Substitutions in an antibody Fv directed at an Ordospora small nuclear ribonucleoprotein

Target, a small nuclear ribonucleoprotein from Ordospora (possibly one domain of it): MGRNAVPSLAKLLHTQVVIKMSNGVVLEGVILGYDAYMNAVLSDISEPEGMPFSVIVRGEFVESIVPVDKSE

Starting Fv, with heavy (H:) and light (L:) chains each numbered sequentially and target residues cited without a prefix: VH: QVQLVQSGAEVKKPGASVKVSCKASGYTFLKYEMNWVRQAPGQGLEWIGWIIIDVGMIKYNEKFKGRVTMTRDTSISTAYMELSRLRSDDTAVYYCATLIFSGRERYEYWGQGTLVTVSS VL: DIQMTQSPSSLSASVGDRVTITCKASQNIDESLAWFQQKPGKAPKALIYSADDLLSGVPSRFSGSGSGTDFTLTISSLQPEDFATYYCQQYYEQEMTFGQGTKLEIK

This is the structural model for those sequences.
């Protein structure tokens, strides 16, 4: 497990983010909500193509979350 | 065009339940959440809860927990809010609302409101 | 539970005036604050998210500022259509809370 660089999900609510998973998968979408275990609902997914409308991202597998404005 | 069309006004007695519907059109219903907000006559706005349509994750305002149930029927793009054990101070206009994202743009849409009157 | 306190409760102003409405959170909410406008008999309309981000189609005379606990909505030159009730809303904890509202009336 790499360094935990996940910022507070409260600050990211309803923002477009890029999420890098520990397995190398990269997701881009909007965080709609989360639970006490840091599992987040990502929706409006622009990357990768062909995803379901929403996915649940388990916090324990997240390497980083970056707002889109900072992912340039 | 995005529209949220709510069910009509209701008159209820104390102790009854009410179920308000909110039919969505003009956008992909599954991609977003639905909020419910109420406003008692002459008073401010009070958030009731939200539901994330696709996954069914729900958050209720603690004030209403135990009396409110939010559901949806994705086959007809409709969200529901049911409030039970009604009291006279539940008299309010009930709104559904959604926040839609397009790139960095945010668009918020509200239903027309549903007046629920609870009287003895 | 985060409480939002608006001031003033009501305000009288003339067309062309600069109007400032404040909102105070009971705890730090960073920039997770929205402003809404509501006219009588209508649903609320969002003006600002993230404390200072104007929504598309909102006139530039509206602006927001603040971070942490103290927030301000400013209307730089009041227009006839701006007479309404204004609400702040925090969304930091996903349990959203509205302020009590500020009624802006024509003088």

All structures and binding outcomes here are computed predictions, not measurements.

(1) H:p.Thr28Met, in CDR-H1, leaves predicted binding essentially unchanged, and the starting design remains the running best. Methionine rests against target Phe53 as threonine does, so its longer side chain finds no new partner. Elsewhere, the salt bridge from L:Asp30 to Lys11 is lost.

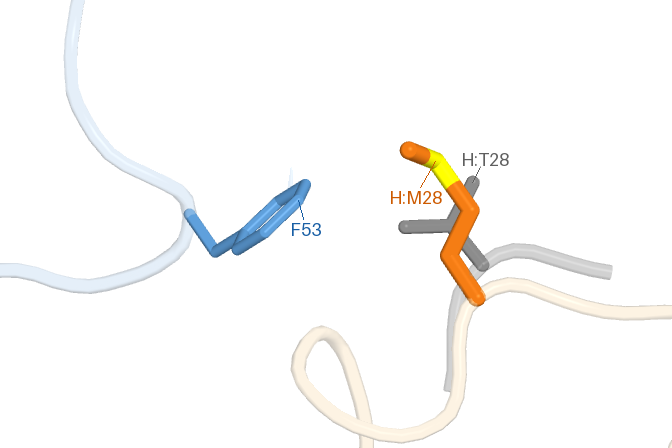
H:p.Thr28Met beside target Phe53, with the old side chain in gray, the new one in orange and the target in blue. Each close-up shows one of several predicted models, with close polar atoms joined by dashes; only those that persist from model to model count as bonds in the text.

(2) L:p.Tyr92Val, in CDR-L3, ranks level with the running best and is not kept. Tyrosine touches Ala10 in the target helix, whereas the shorter valine makes no stable contact, suggesting that this contact contributes little. H:Asp54 gains a hydrogen bond to Ser54.

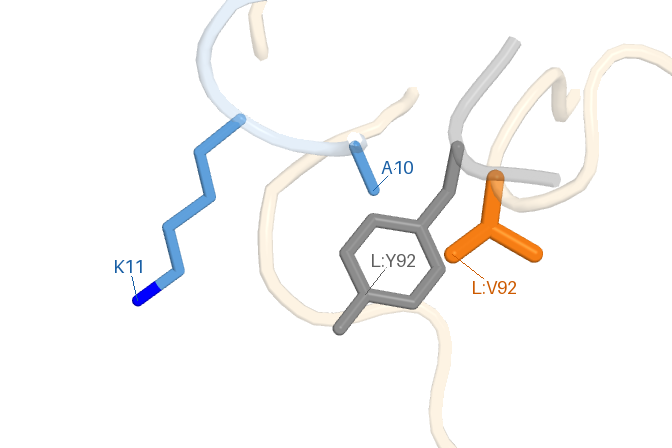
L:p.Tyr92Val with target Ala10 and Lys11.

(3) For H:p.Leu30Tyr, in CDR-H1, the predicted effect is neutral, and leucine stays. Either side chain lies against Phe53. The H:Asp54 hydrogen bond to Ser54 appears again, but H:Thr28 leaves Phe53, and H:Lys31 loses its backbone hydrogen bond to Ser43 and its packing with Asp44.

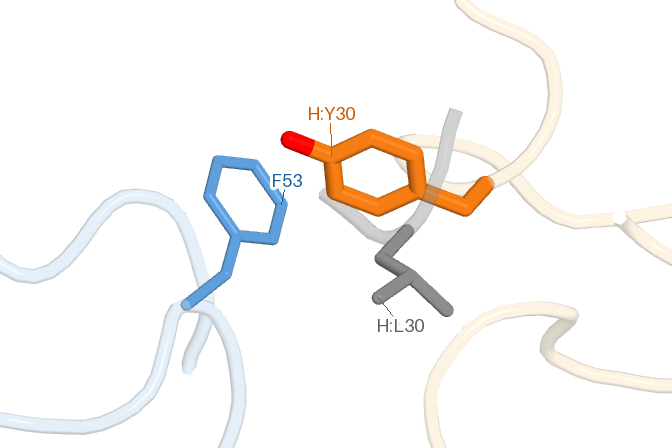
H:p.Leu30Tyr with target Phe53.

(4) The calculation is indifferent to H:p.Thr28His, which is set aside. Histidine gives up threonine's contact with Phe53 at no evident cost, so this position appears peripheral. The H:Asp54 hydrogen bond to Ser54 recurs, and so is probably not specific to any one substitution.

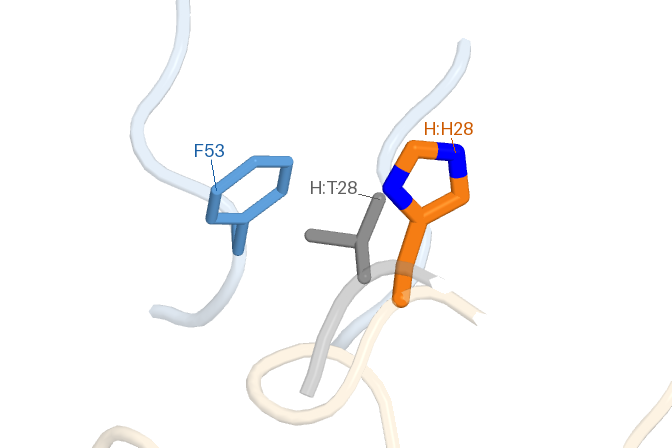
H:p.Thr28His with target Phe53.

(5) H:p.Leu99Phe, in CDR-H3, ranks alongside the running best and is not adopted. Phenylalanine takes over leucine's contact with His14, while H:Phe101 loses its own, as though the rings compete for that surface. New contacts from H:Arg104 to Glu72, L:Tyr91 to Leu13 and H:Asp54 to Ser54 bring no net gain.

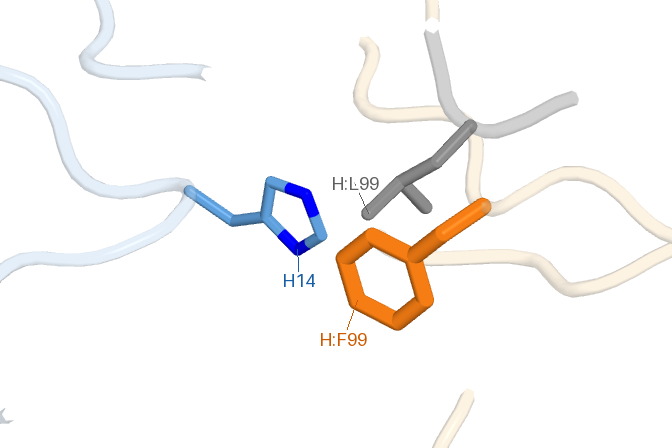
H:p.Leu99Phe with target His14.

(6) With H:p.Met57Trp, in CDR-H2, the modelled interaction gets stronger, and this mutant becomes the running best. Methionine touches Tyr34 and Val41; tryptophan keeps these and extends to Asp35, Asn39 and Ile56. The broad indole ring probably helps by covering more of this partly hydrophobic strand surface. H:Asp54 again bonds to Ser54, while the L:Asp30 salt bridge to Lys11 and the packing of H:Lys31 with Asp44 are lost.

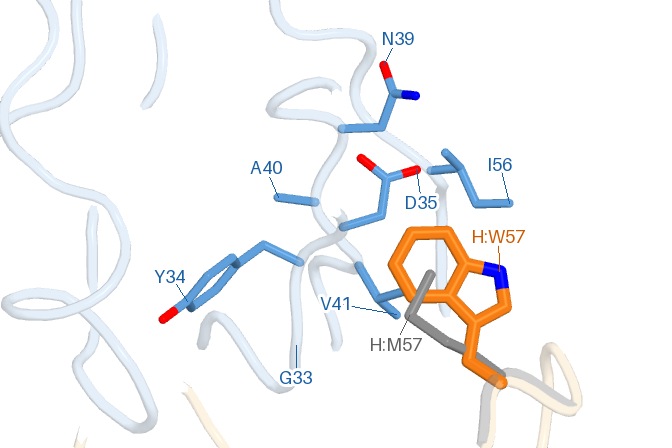
H:p.Met57Trp with target Tyr34, Asp35, Asn39, Val41 and Ile56.

(7) H:p.Ile52Trp, also in CDR-H2, ranks far lower and is discarded. Isoleucine sits against the aliphatic side chains of Leu32 and Val41. With tryptophan, the complex cannot be placed reliably, so no new contacts can be described. A plausible reading is that this hydrophobic site has no room for an indole.

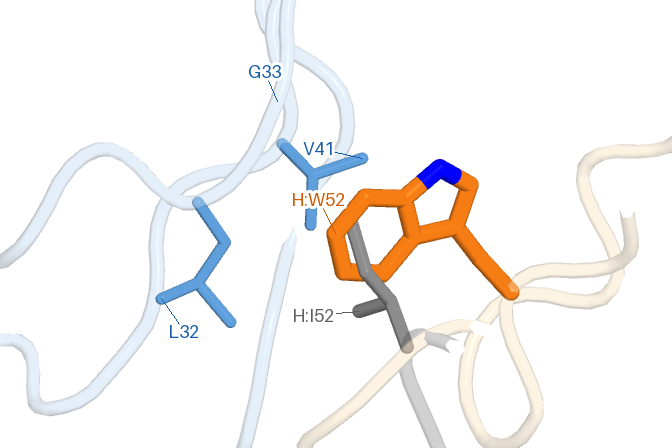
H:p.Ile52Trp with target Leu32, Gly33 and Val41.

(8) H:p.Asp54Asn, in CDR-H2, is favored by the calculation and joins H:Trp57 in the running best. Aspartate hydrogen-bonds to both the backbone and side chain of target Ser54, whereas asparagine only rests against that residue. The contacts therefore do not explain the gain. One possibility is that a neutral amide is less costly to shield from water than a carboxylate.

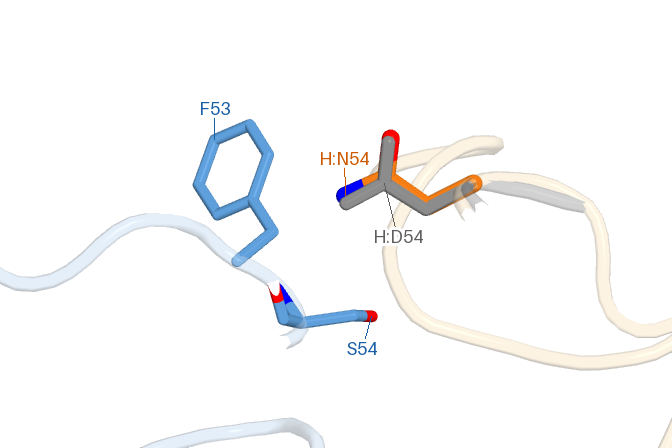
H:p.Asp54Asn with target Phe53 and Ser54.

(9) Predicted binding is weaker with H:p.Arg106Thr, in CDR-H3, so arginine is retained. Arginine hydrogen-bonds to the His14 backbone, which the much shorter threonine apparently cannot reach. H:Asn54 also loses contact with Ser54, and a new salt bridge from H:Arg104 to Glu28 does not make up the difference.

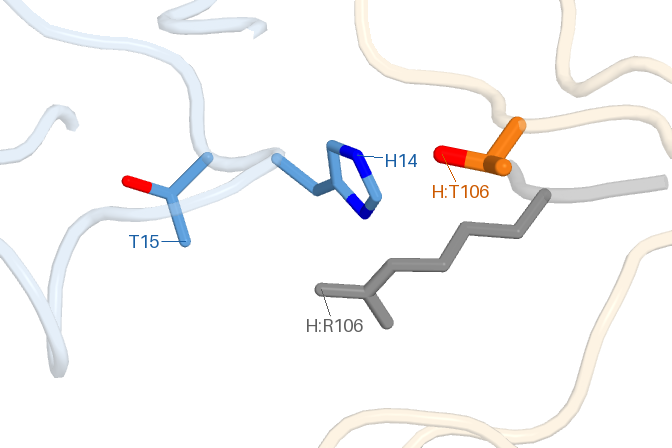
H:p.Arg106Thr with target His14 and Thr15.

(10) L:p.Tyr92Phe makes no appreciable difference to the ranking and is not carried forward. Tyrosine only grazes Ala10 in the running best, and phenylalanine settles against it more fully. As with valine, the side-chain contact at this position seems to matter little.

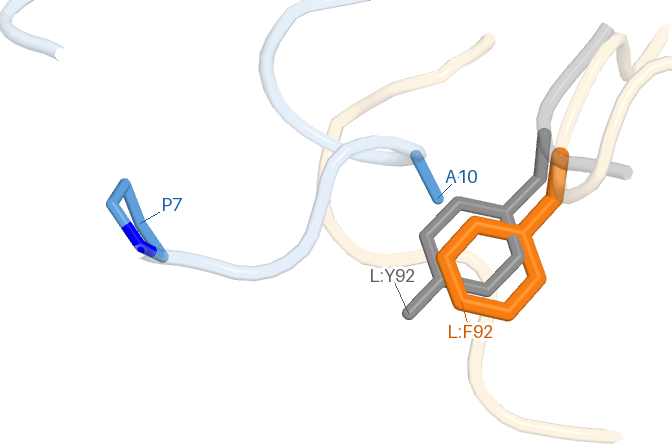
L:p.Tyr92Phe with target Pro7 and Ala10.

(11) H:p.Ser102Arg in CDR-H3, together with L:p.Tyr91Thr and L:p.Met96Tyr in CDR-L3, has a positive predicted effect, and all three enter the running best. Neither residue at H:102 holds a contact with the target, and both residues at L:91 merely brush Leu13. L:Tyr96 lies against Leu13, where methionine had no stable partner, while L:Gln94 withdraws from Leu13 and Gly33. Aromatic cover for this leucine is chemically reasonable, but the gain cannot be assigned to any single substitution.

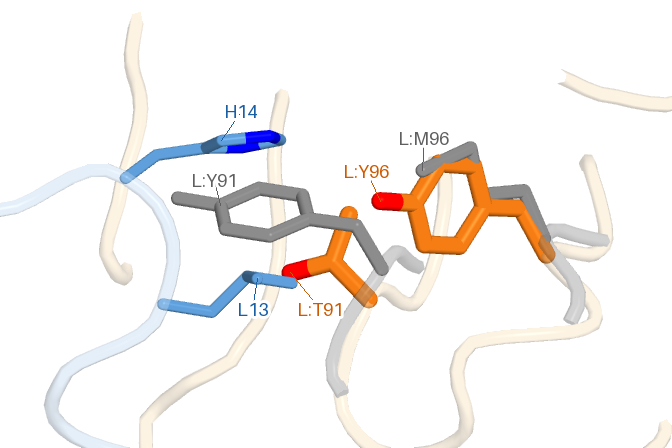
L:p.Met96Tyr and L:p.Tyr91Thr with target Leu13 and His14.

(12) L:p.Leu33Val, in CDR-L1, is neither favored nor disfavored, and the running best stands. Neither residue engages the target, and the smaller aliphatic side chain appears to be tolerated within the Fv.

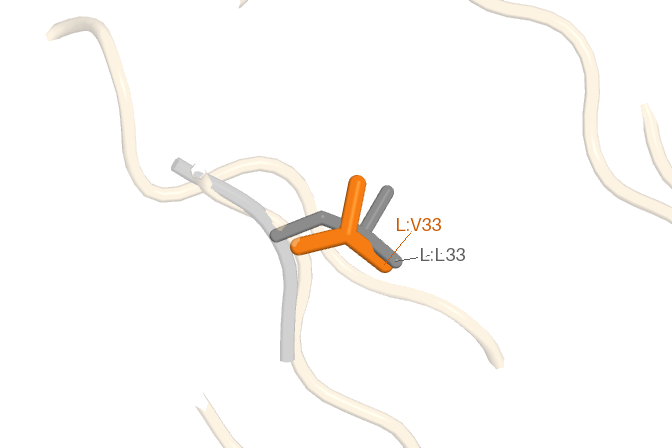
L:p.Leu33Val, with no target residue near enough to be drawn.

(13) The modelled interaction holds steady with H:p.Glu105Ser, in CDR-H3, which is not kept. Glutamate and serine both lack a lasting target contact, which probably explains why removing this charge has so little effect.

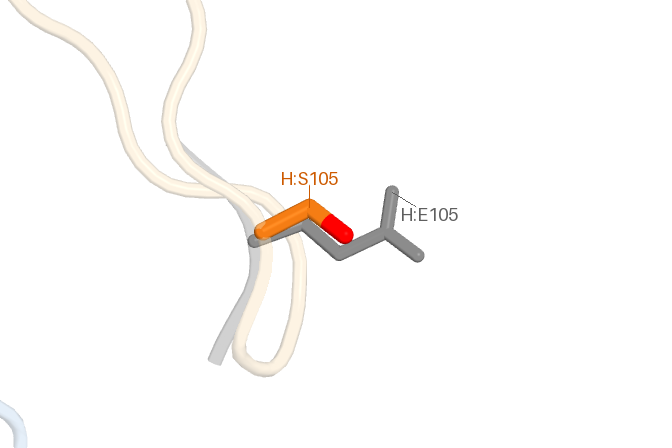
H:p.Glu105Ser, with no target residue within drawing range.

(14) H:p.Asn54Glu is disfavored by the calculation, and asparagine stays. Glutamate keeps the contact with Ser54, adds a hydrogen bond to its backbone and reaches Phe53, although H:Arg104 loses its hydrogen bond to the Asp69 backbone. Both acidic residues rank below asparagine despite their hydrogen bonds, suggesting that negative charge is unwelcome here.

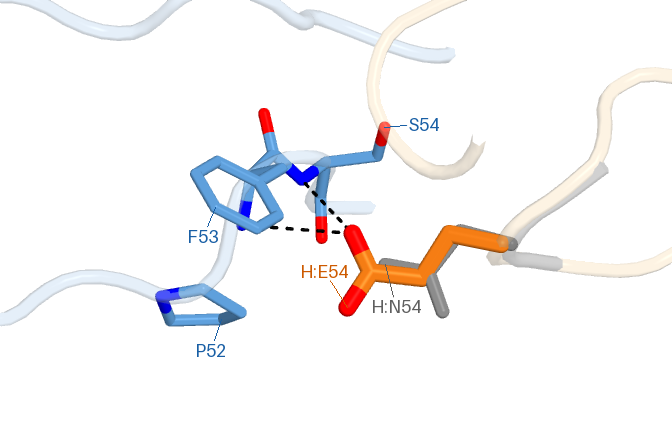
H:p.Asn54Glu with target Pro52, Phe53 and Ser54.

(15) The predicted effect of H:p.Tyr32Ile, in CDR-H1, is negative, and it is dropped. In the running best, tyrosine lies against Asp44 and hydrogen-bonds to it; isoleucine, shorter and without a hydroxyl, does neither, which likely contributes to the decline. H:Lys31 also loses its backbone bond to Ser43, and H:Arg104 leaves Lys70. H:Asn54 trades packing for a hydrogen bond at Ser54, and L:Gln94 regains Gly33.

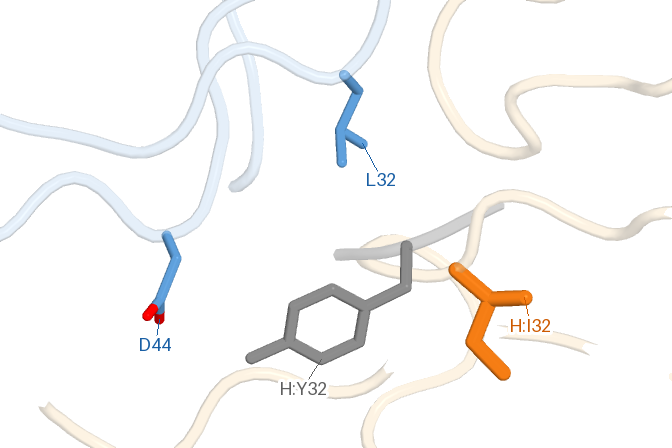
H:p.Tyr32Ile with target Leu32 and Asp44.

(16) H:p.Arg102Asn ranks on a par with the running best, which keeps its arginine. Neither side chain makes a stable target contact. The result suggests that the gain in mutant 11 does not depend on a positive charge here, though it leaves the two light-chain substitutions unresolved.

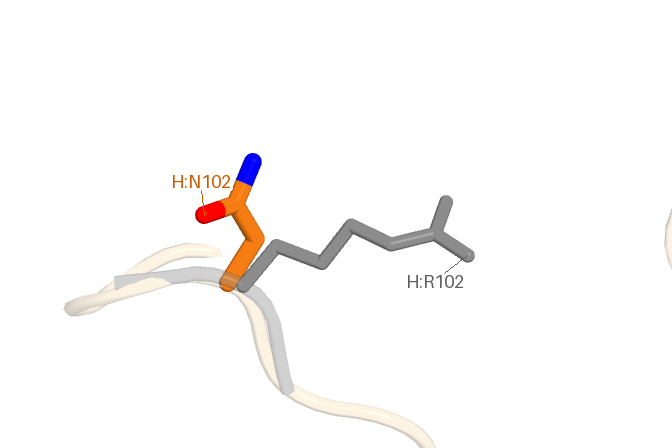
H:p.Arg102Asn, with no target residue close enough to show.

(17) With H:p.Asn54Tyr, predicted binding is effectively the same, and asparagine is retained. The ring spreads over Pro52 and Phe53 as well as Ser54, without a net benefit. This agrees with the inference that charge matters more than size at this position.

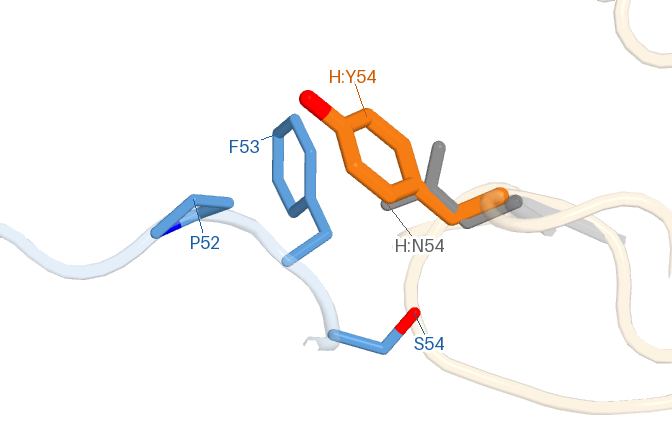
H:p.Asn54Tyr with target Pro52, Phe53 and Ser54.

The best design overall is mutant 11, which carries H:p.Asp54Asn, H:p.Met57Trp, H:p.Ser102Arg, L:p.Tyr91Thr and L:p.Met96Tyr. It ranks far higher than the starting design, and its interface is predicted with moderate confidence.

Final sequence: VH: QVQLVQSGAEVKKPGASVKVSCKASGYTFLKYEMNWVRQAPGQGLEWIGWIIINVGWIKYNEKFKGRVTMTRDTSISTAYMELSRLRSDDTAVYYCATLIFRGRERYEYWGQGTLVTVSS VL: DIQMTQSPSSLSASVGDRVTITCKASQNIDESLAWFQQKPGKAPKALIYSADDLLSGVPSRFSGSGSGTDFTLTISSLQPEDFATYYCQQTYEQEYTFGQGTKLEIK

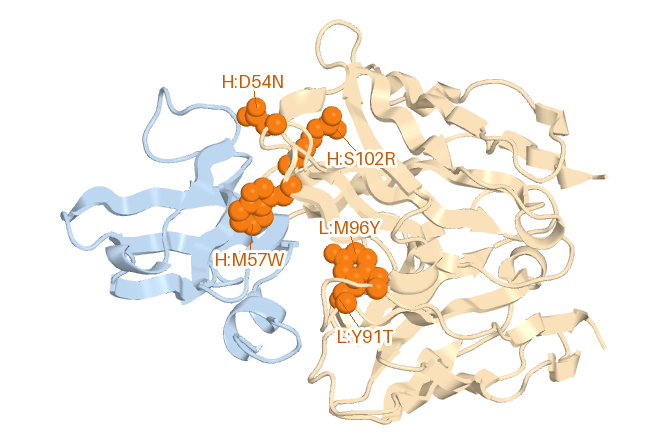
The whole final complex, with the target in pale blue, the binder in pale orange and the side chains that differ from the start as orange spheres.

Against this target, the predictions favor hydrophobic cover of the strands around Val41, with side chains sized to each site. They prefer a broad aromatic at H:57, spanning Tyr34, Asp35, Asn39, Val41 and Ile56, and a compact aliphatic residue at H:52, against Leu32 and Val41. Beside Ser54, they favor an uncharged residue at H:54, where asparagine and tyrosine fare alike.

The calculation also favors keeping two hydrogen-bond donors with long reach: H:Tyr32 for Asp44 and H:Arg106 for the His14 backbone. L:Tyr96 against Leu13 is supported only in combination with L:Thr91 and H:Arg102. The final model also has H:Lys31 at Asp44, H:Glu33 and H:Phe101 at His14, L:Gln94 at Tyr34, and H:Arg104 and L:Asp53 at the target's C-terminal tail, but these positions are untested.

The substitutions tried at H:28, H:30, H:99, H:105, L:33 and L:92 have little predicted effect, as does asparagine at H:102. The predictions argue against tryptophan at H:52 most strongly, and also against an acidic residue at H:54 or short side chains that give up the hydrogen bonds at H:32 and H:106.